The starting design was a 69-residue helical minibinder against an HD domain-containing protein from Micrococcales. Its second and third helices lay against the target's N-terminal tail and the helix that follows it.

Target: MTSSPLAVAALALATAHELPSVLHHSLRTHGYALLHAERRGLVAGADYDADLLFVACVLHDLGSADAYDGPQRFEVEGADAAADLLSAHGRTPEEADQVWQAIALHTSPGIVERRGAVPLLTRQRILRLLRRTHFVKLREKP

Starting design: SMSELLKKMKEAIEAFKNGGDKEEIKKKVDELAQQMIQEIMNSDLSPEERKKAAALGVLIATAQMKLNN

Folding the sequences together gives this model.
């Protein structure tokens, strides 16, 4: 886990707005993403930016939070918020788009895996049952 | 505790305003970031602790950006 300004800001945003169960899920998603990167031989700094992966994982369900409820699907609301955070921290549009695609497409199997390392690693496959139950819950907004 | 971390972070901000050693302050801020992350990962935070953690994270990120210039 990185302690860069961007990573710390993403964690603060998630802590402020995500239910505790969602926050813990998001932190586990990042942990599993690192294990999957190792299995695939993908190296942080060479194949993906560690901060972008952390932000994508920790914020991927942000759109389910009451503060981010809006007219778009929750995946897009969270993606827009994460992209705005990256822009505020001086990341390039290309870097922001990696995170945007990871979050916006995280419930779109067959598409998200083709969009680069950060989107690929953000999507979890080994927790399929738990992830399926989680996605249904999030789509049924409170 | 989040209250102790927040207090230490405010002390670090004050030291920076008062012209303290920039590298020593940067090291302290990075330590506080790691401690905050561990507290969040390893604890069930109360609503009050979550508000403090969010405030702490904003302060840390802001200070890190200024100290990295």
């Amino acid at each position: 886990m990185t302690s860069s300004p961007l990573a710390v800001a993403a964690l603060a945003l998630a802590t402020a707005h995500e239910l505790p169960s969602v926050l813990h899920h998001s932190l586990r998603t990042h942990g599993y993403a690192l294990l999957h990167a190792e299995r695939r031989g993908l190296v942080a700094g060479a194949d993906y930016d560690a901060d972008l992966l952390f932000v994508a994982c920790v914020l991927h369900d942000l759109g389910s939070a009451d503060a981010y409820d809006g007219p778009q699907r929750f995946e897009v609301e969270g993606a827009d918020a994460a992209a705005d955070l990256l822009s505020a921290h001086g990341r390039t549009p290309e870097e922001a788009d990696q995170v945007w695609q990871a979050i916006a497409l995280h419930t779109s199997p067959g598409i998200v895996e083709r969009r680069g390392a950060v989107p690929l690693l953000t999507r979890q496959r080994i927790l399929r049952l738990l992830r399926r139950t989680h996605f249904v819950k999030l789509r049924e907004k409170p | 505790s989040m209250s102790e971390l927040l207090k230490k972070m405010k002390e670090a901000i004050e030291a920076f305003k008062n012209g303290g050693d920039k590298e020593e302050i940067k090291k302290k801020v990075d330590e506080l970031a790691q401690q905050m992350i561990q507290e969040i990962m390893n604890s069930d935070l109360s609503p009050e602790e979550r508000k403090k953690a969010a405030a702490l994270g904003v302060l840390i990120a802001t200070a890190q950006m200024k100290l990295n210039n």

All structures and binding outcomes here were computed, and none was measured in an assay.

From the binder's helix 2, Gln34 hydrogen-bonded to target Ser3, while Ile37 and Ile40 met target Leu11. From helix 3, Arg50, Ala54, Ile60, Ala61 and Met65 covered a largely nonpolar strip including target Pro5, Val8, Ala16 and Pro20, and Gln64 hydrogen-bonded to the backbone of target Ser3. Each mutant was made from the best binder so far, the working design, and compared with it.

The first mutant combined I40M and M41A. Ile40 had rested on target Leu11, and Met41 had grazed target Met1 and Leu27. The predicted interface was far less stable, and no reliable pose emerged. Trading a branched side chain for a flexible one while shortening its neighbor may have loosened this hydrophobic patch.

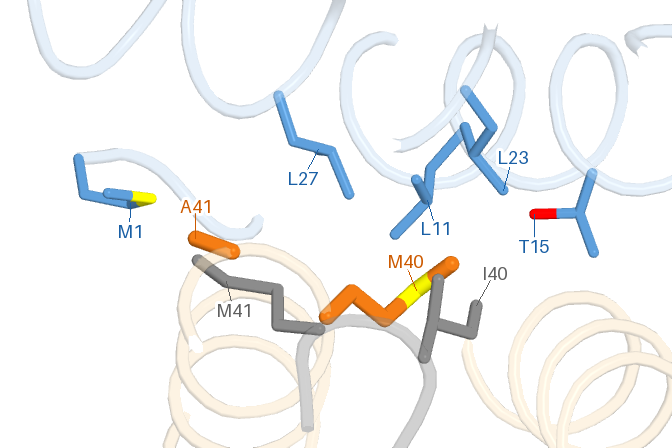
I40M and M41A near target Met1, Leu11 and Leu27, with old side chains gray, new ones orange and target residues blue. In every panel, a dashed line is a polar contact in that particular model; the description keeps to bonds found in a majority of the models.

I40H came with A61M, where Ala61 had sat against target Pro5, Val8 and Ala9. Predicted binding was much weaker, with no trustworthy placement. Histidine is a polar partner for target Leu11, and methionine may have overfilled the alanine's space.

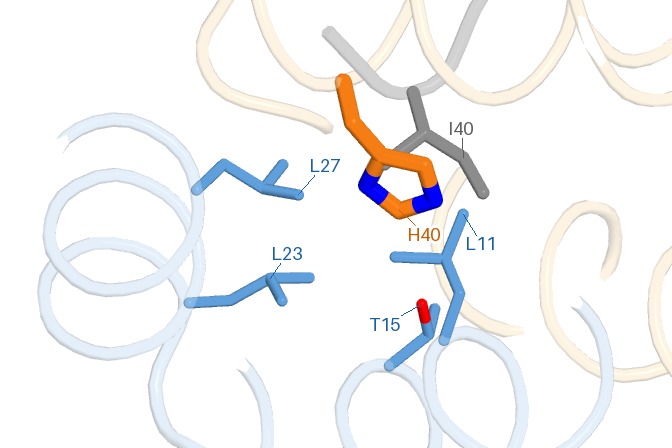
I40H near target Leu11, Thr15, Leu23 and Leu27.

A54W, at a residue touching target Ala16, was also paired with A61M. This binder was predicted to underperform the working design badly and found no settled pose. Either large side chain could have held helix 3 off the target.

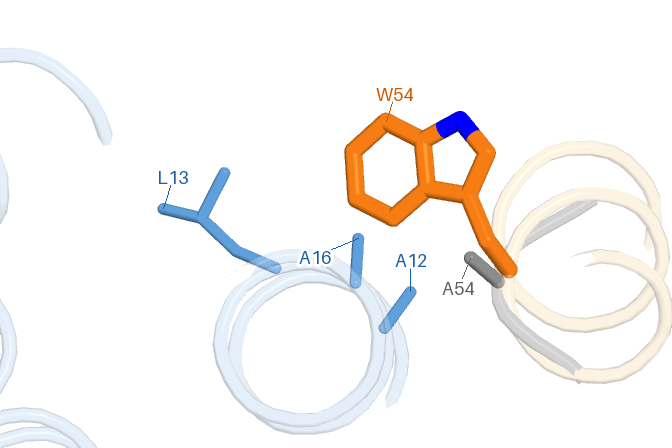
A54W laid onto the earlier pose, near target Ala12, Leu13 and Ala16.

I37M and M41I exchanged two side chains on helix 2. Ile37 had touched target Met1, Ser3 and Leu11, while Met41 made only glancing contacts. The pair was predicted to enhance affinity and became the working design. Met37 reached target Thr2, Ala7 and Phe54 as well as Ser3 and Leu11, and Ile41 settled against target Met1 and Leu27. Methionine's reach and isoleucine's compact bulk probably fitted better in this order.

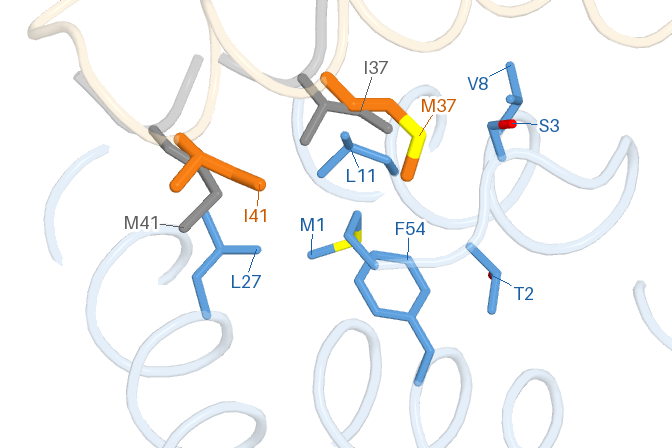
I37M and M41I among target Met1, Ser3, Leu11, Leu27 and Phe54.

M37I restored isoleucine at that well-connected position, alongside K51A at a lysine with no lasting target contact. The modelled interface was much worse, and the pose became uncertain. Losing the reach to target Ala7 and Phe54 may have mattered, though the starting design had docked with Ile37 and K51A could have contributed.

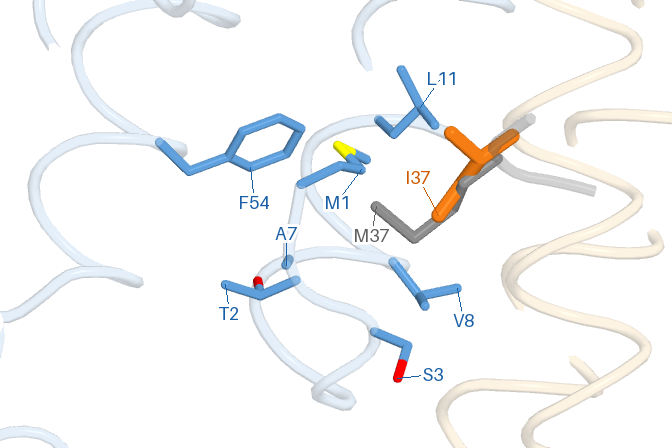
M37I near target Ser3, Ala7, Leu11 and Phe54.

G57E and I60M altered a glycine skimming target Val8 and Ala12 and an isoleucine resting on that valine. The complex was predicted to be far less stable, without a dependable pose. A glutamate there would probably be crowded against nonpolar surface, with nothing to balance its charge.

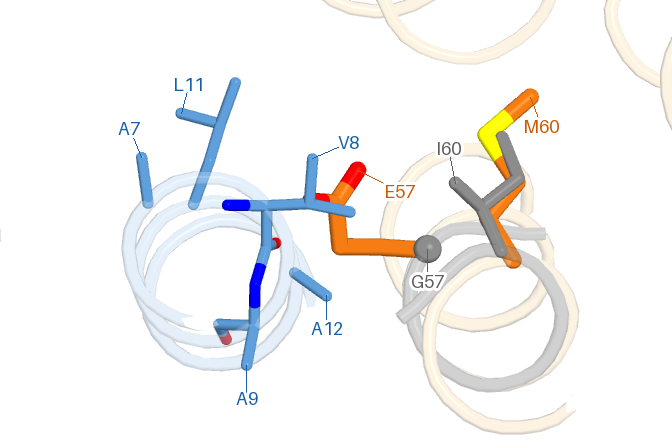
G57E and I60M laid onto the earlier pose, near target Val8, Leu11 and Ala12.

A33S, at a residue brushing target Ser3 and Val8, accompanied A61R, opposite target Pro5, Val8 and Ala9. Computed binding was much weaker, and no clear arrangement appeared. A long, charged arginine seemed poorly suited to that close, nonpolar contact.

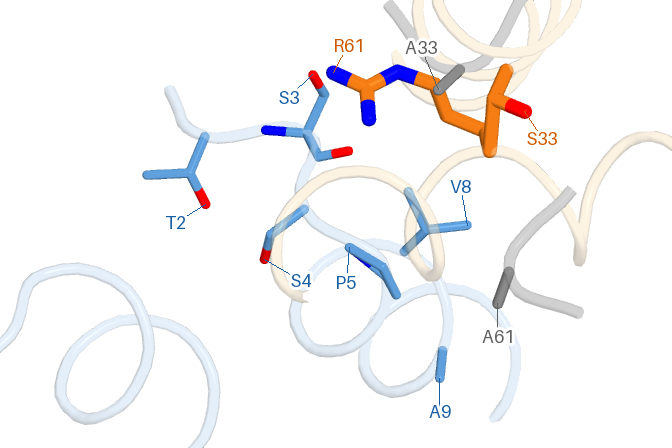
A61R and A33S laid onto the earlier pose, near target Ser3, Pro5, Val8 and Ala9.

The next mutant carried M36H, I40M and A54L. Met36 had lightly touched target Val8 and Leu11, Ile40 had met Leu11, and Ala54 had faced target Ala16. It was predicted to fall far short of the working design and could not be placed reliably. Two of the changes bordered target Leu11, so disturbed packing there was one possible cause.

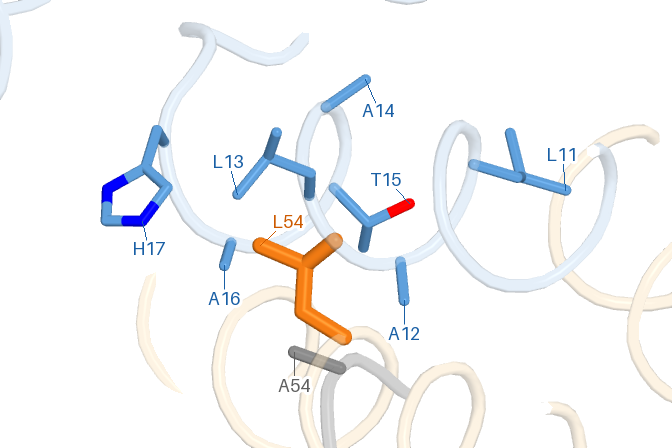
A54L laid onto the earlier pose, near target Ala12, Thr15 and Ala16.

S43T changed a loop residue grazing target His24, while A54L and A61S changed the alanines facing target Ala16 and the Pro5 patch. The set was predicted to roughly preserve affinity and was not kept. Leu54 added target Ala12, Ser61 held target Pro5 and Val8 but lost Ala9, and Thr43 made no stable contact. Elsewhere, binder Met37 and Ile40 gained contacts while Ile41 lost one. Serine was apparently small enough to fit, and leucine's acceptance here pointed to M36H or I40M in the previous mutant.

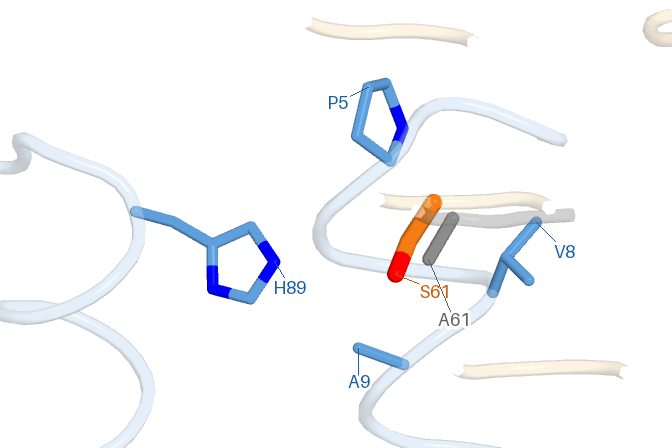
A61S near target Pro5, Val8, Ala9 and His89.

A33Q and A61M replaced the alanines lying near target Ser3 and against target Pro5, both beside Val8. The predicted interface was far worse, with no credible pose. Every mutant containing Met61 had now fared this way, suggesting crowding, although that change was never tested alone.

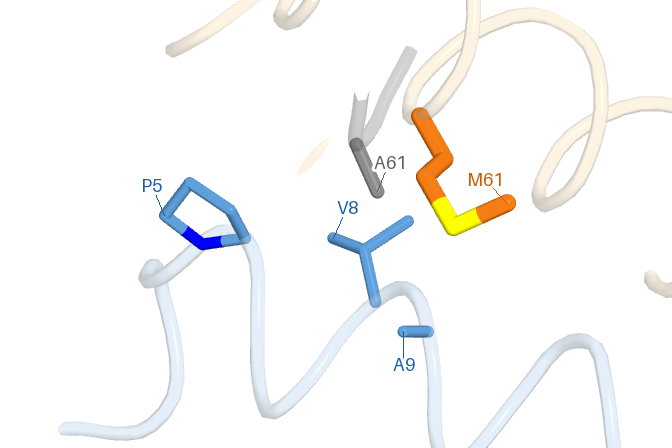
A61M near target Pro5, Val8 and Ala9.

A12E changed a helix 1 residue with no regular target contact, and M36W replaced the methionine skirting target Val8 and Leu11. The modelled interface was far more stable, and this became the working design. Trp36 lay across target Val8, Leu11 and Ala12, and Met37 also gained Val8. Binder Glu12 stayed out of the interface, so the broad indole ring covering nonpolar surface was the likelier cause.

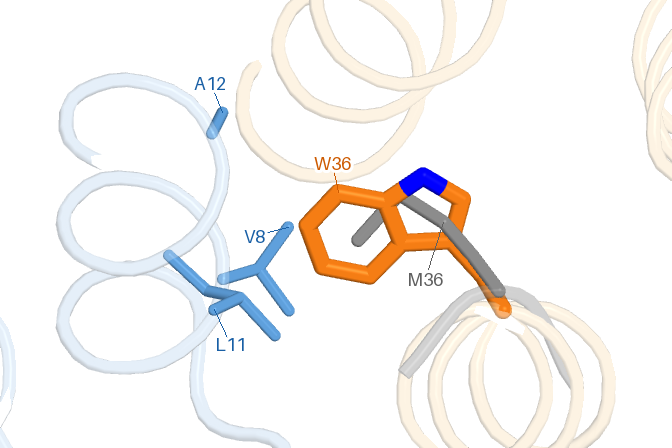
M36W near target Val8, Leu11 and Ala12.

A53N, V58T and Q64R were tried together. Ala53 and Val58 had brushed target Thr15 and Ala12 respectively, and Gln64 had bonded to the target's Ser3 backbone and touched its Pro5. Predicted binding was much weaker, and the pose differed. Arg64 bonded to the backbone of target Met1 instead, while Asn53 grazed target His24 and Leu27, and Thr58 grazed Leu11. Added polarity and the altered hydrogen bond may both have displaced the helix.

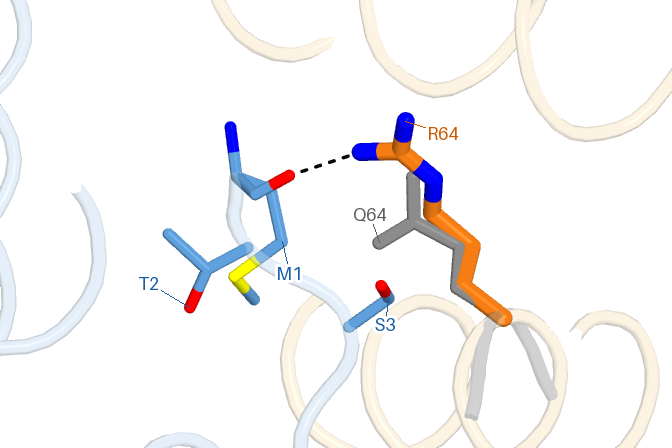
Q64R with the old binder laid onto the new pose, near target Met1, Thr2 and Ser3.

I41V, R50F and A61T changed residues that had touched, respectively, target Met1 and Leu27, Thr15 and Pro20, and Pro5, Val8 and Ala9. The mutant was predicted to underperform by a wide margin. Phe50 added target Leu23, but Val41 lost Leu27 and Thr61 lost Pro5. Despite new contacts from binder Ala33 and Ala54, Ile60 left target Val8, Ala54 left Ala16, and Gln64's hydrogen bond disappeared. Branched threonine may have nudged helix 3 out of position.

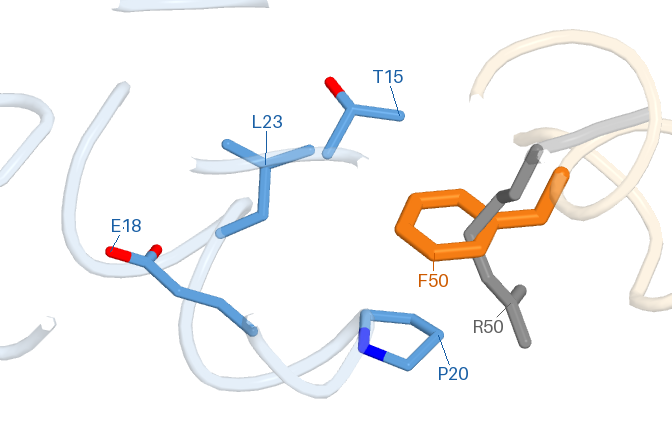
R50F near target Thr15, Glu18, Pro20 and Leu23.

M37T and Q64H replaced the methionine spanning target Ser3, Ala7, Val8, Leu11 and Phe54 and the glutamine bonded to Ser3. They were predicted to reduce affinity sharply, leaving the pose unresolved. Threonine was probably too short and polar for that site, and histidine may not have reproduced the hydrogen bond.

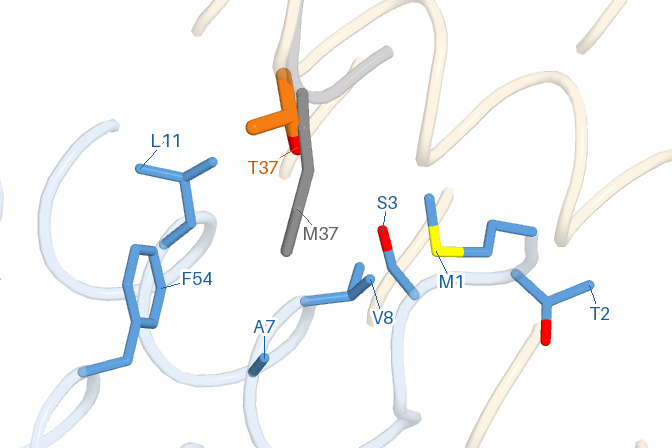
M37T near target Ala7, Val8, Leu11 and Phe54.

E39D and A55K changed residues with no persistent target contact, and I40V trimmed one resting on target Leu11. The computed interface was better, and all three changes entered the working design. Val40 kept that contact, Ile41 joined it on Leu11, and Ala54 gained target Thr15, while Asp39 and Lys55 remained uninvolved. The smaller branched residue may have allowed closer seating, but its effect was not isolated.

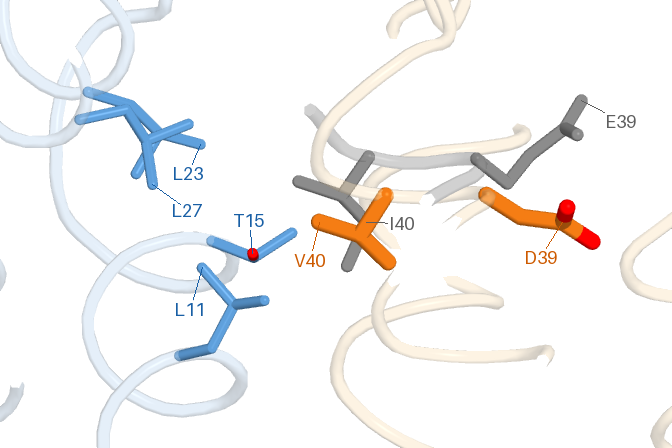
I40V and E39D, with target Leu11, Thr15, Leu23 and Leu27.

A61F and M65Y put aromatic rings where Ala61 had met target Pro5, Val8 and Ala9, and Met65 had met target Pro5 and His89. The predicted interface was far less stable, with no convincing pose. Phenylalanine probably exceeded the room at position 61, leaving tyrosine's own effect unknown.

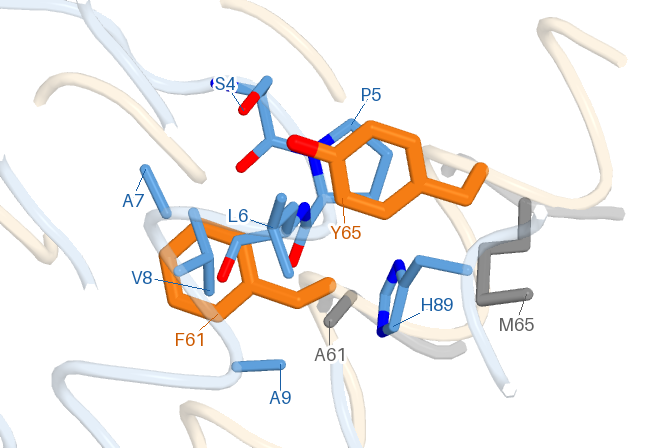
M65Y and A61F laid onto the earlier pose, near target Pro5, Val8, Ala9 and His89.

V58A, at a residue skimming target Ala12, was combined with A61E, opposite the target's Pro5 patch. Predicted binding was much weaker, and the binder shifted. Glu61 formed a salt bridge with target Arg28, both new residues touched target Tyr32, and Ile41 lost target Leu27. The glutamate's size and charge probably disfavored the original seat, and the salt bridge did not compensate.

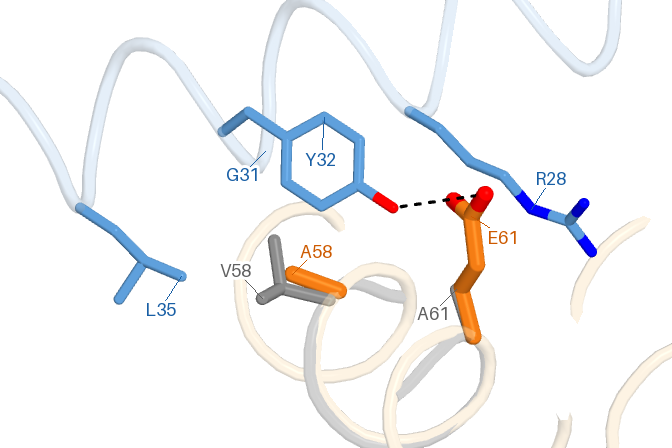
A61E and V58A with the old binder laid onto the new pose, near target Arg28 and Tyr32.

The best design overall carried A12E, M36W, I37M, E39D, I40V, M41I and A55K. It was predicted to bind far better than the starting design, with a confidently modelled interface.

Final design: SMSELLKKMKEEIEAFKNGGDKEEIKKKVDELAQQWMQDVINSDLSPEERKKAAKLGVLIATAQMKLNN

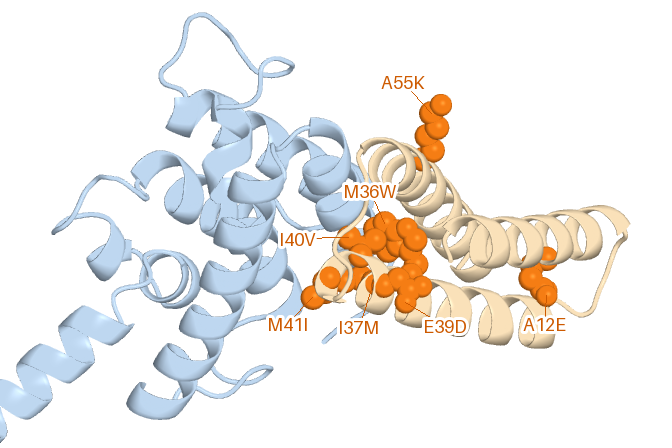
The final complex, with the target pale blue, the binder pale orange and side chains that differ from the start as orange spheres.

The predictions favored a hydrophobic cluster from helix 2 around target Val8 and Leu11: a broad tryptophan at binder position 36, a long methionine at 37 reaching target Phe54, and compact branched residues at 40 and 41. On helix 3, they favored a small residue at 61, with alanine retained and serine tolerated, while 54 accepted alanine or leucine. The best design also kept Gly57, Ile60 on target Val8, Arg50 along target Thr15 and Pro20, Met65 against target Pro5 and His89, and Gln64's hydrogen bond to the target's Ser3 backbone. Because changes came in groups, individual blame remained uncertain, but the predictions argued against bulk, branching or charge at 61, charge at 57, and polar replacements at 36, 37 or 40.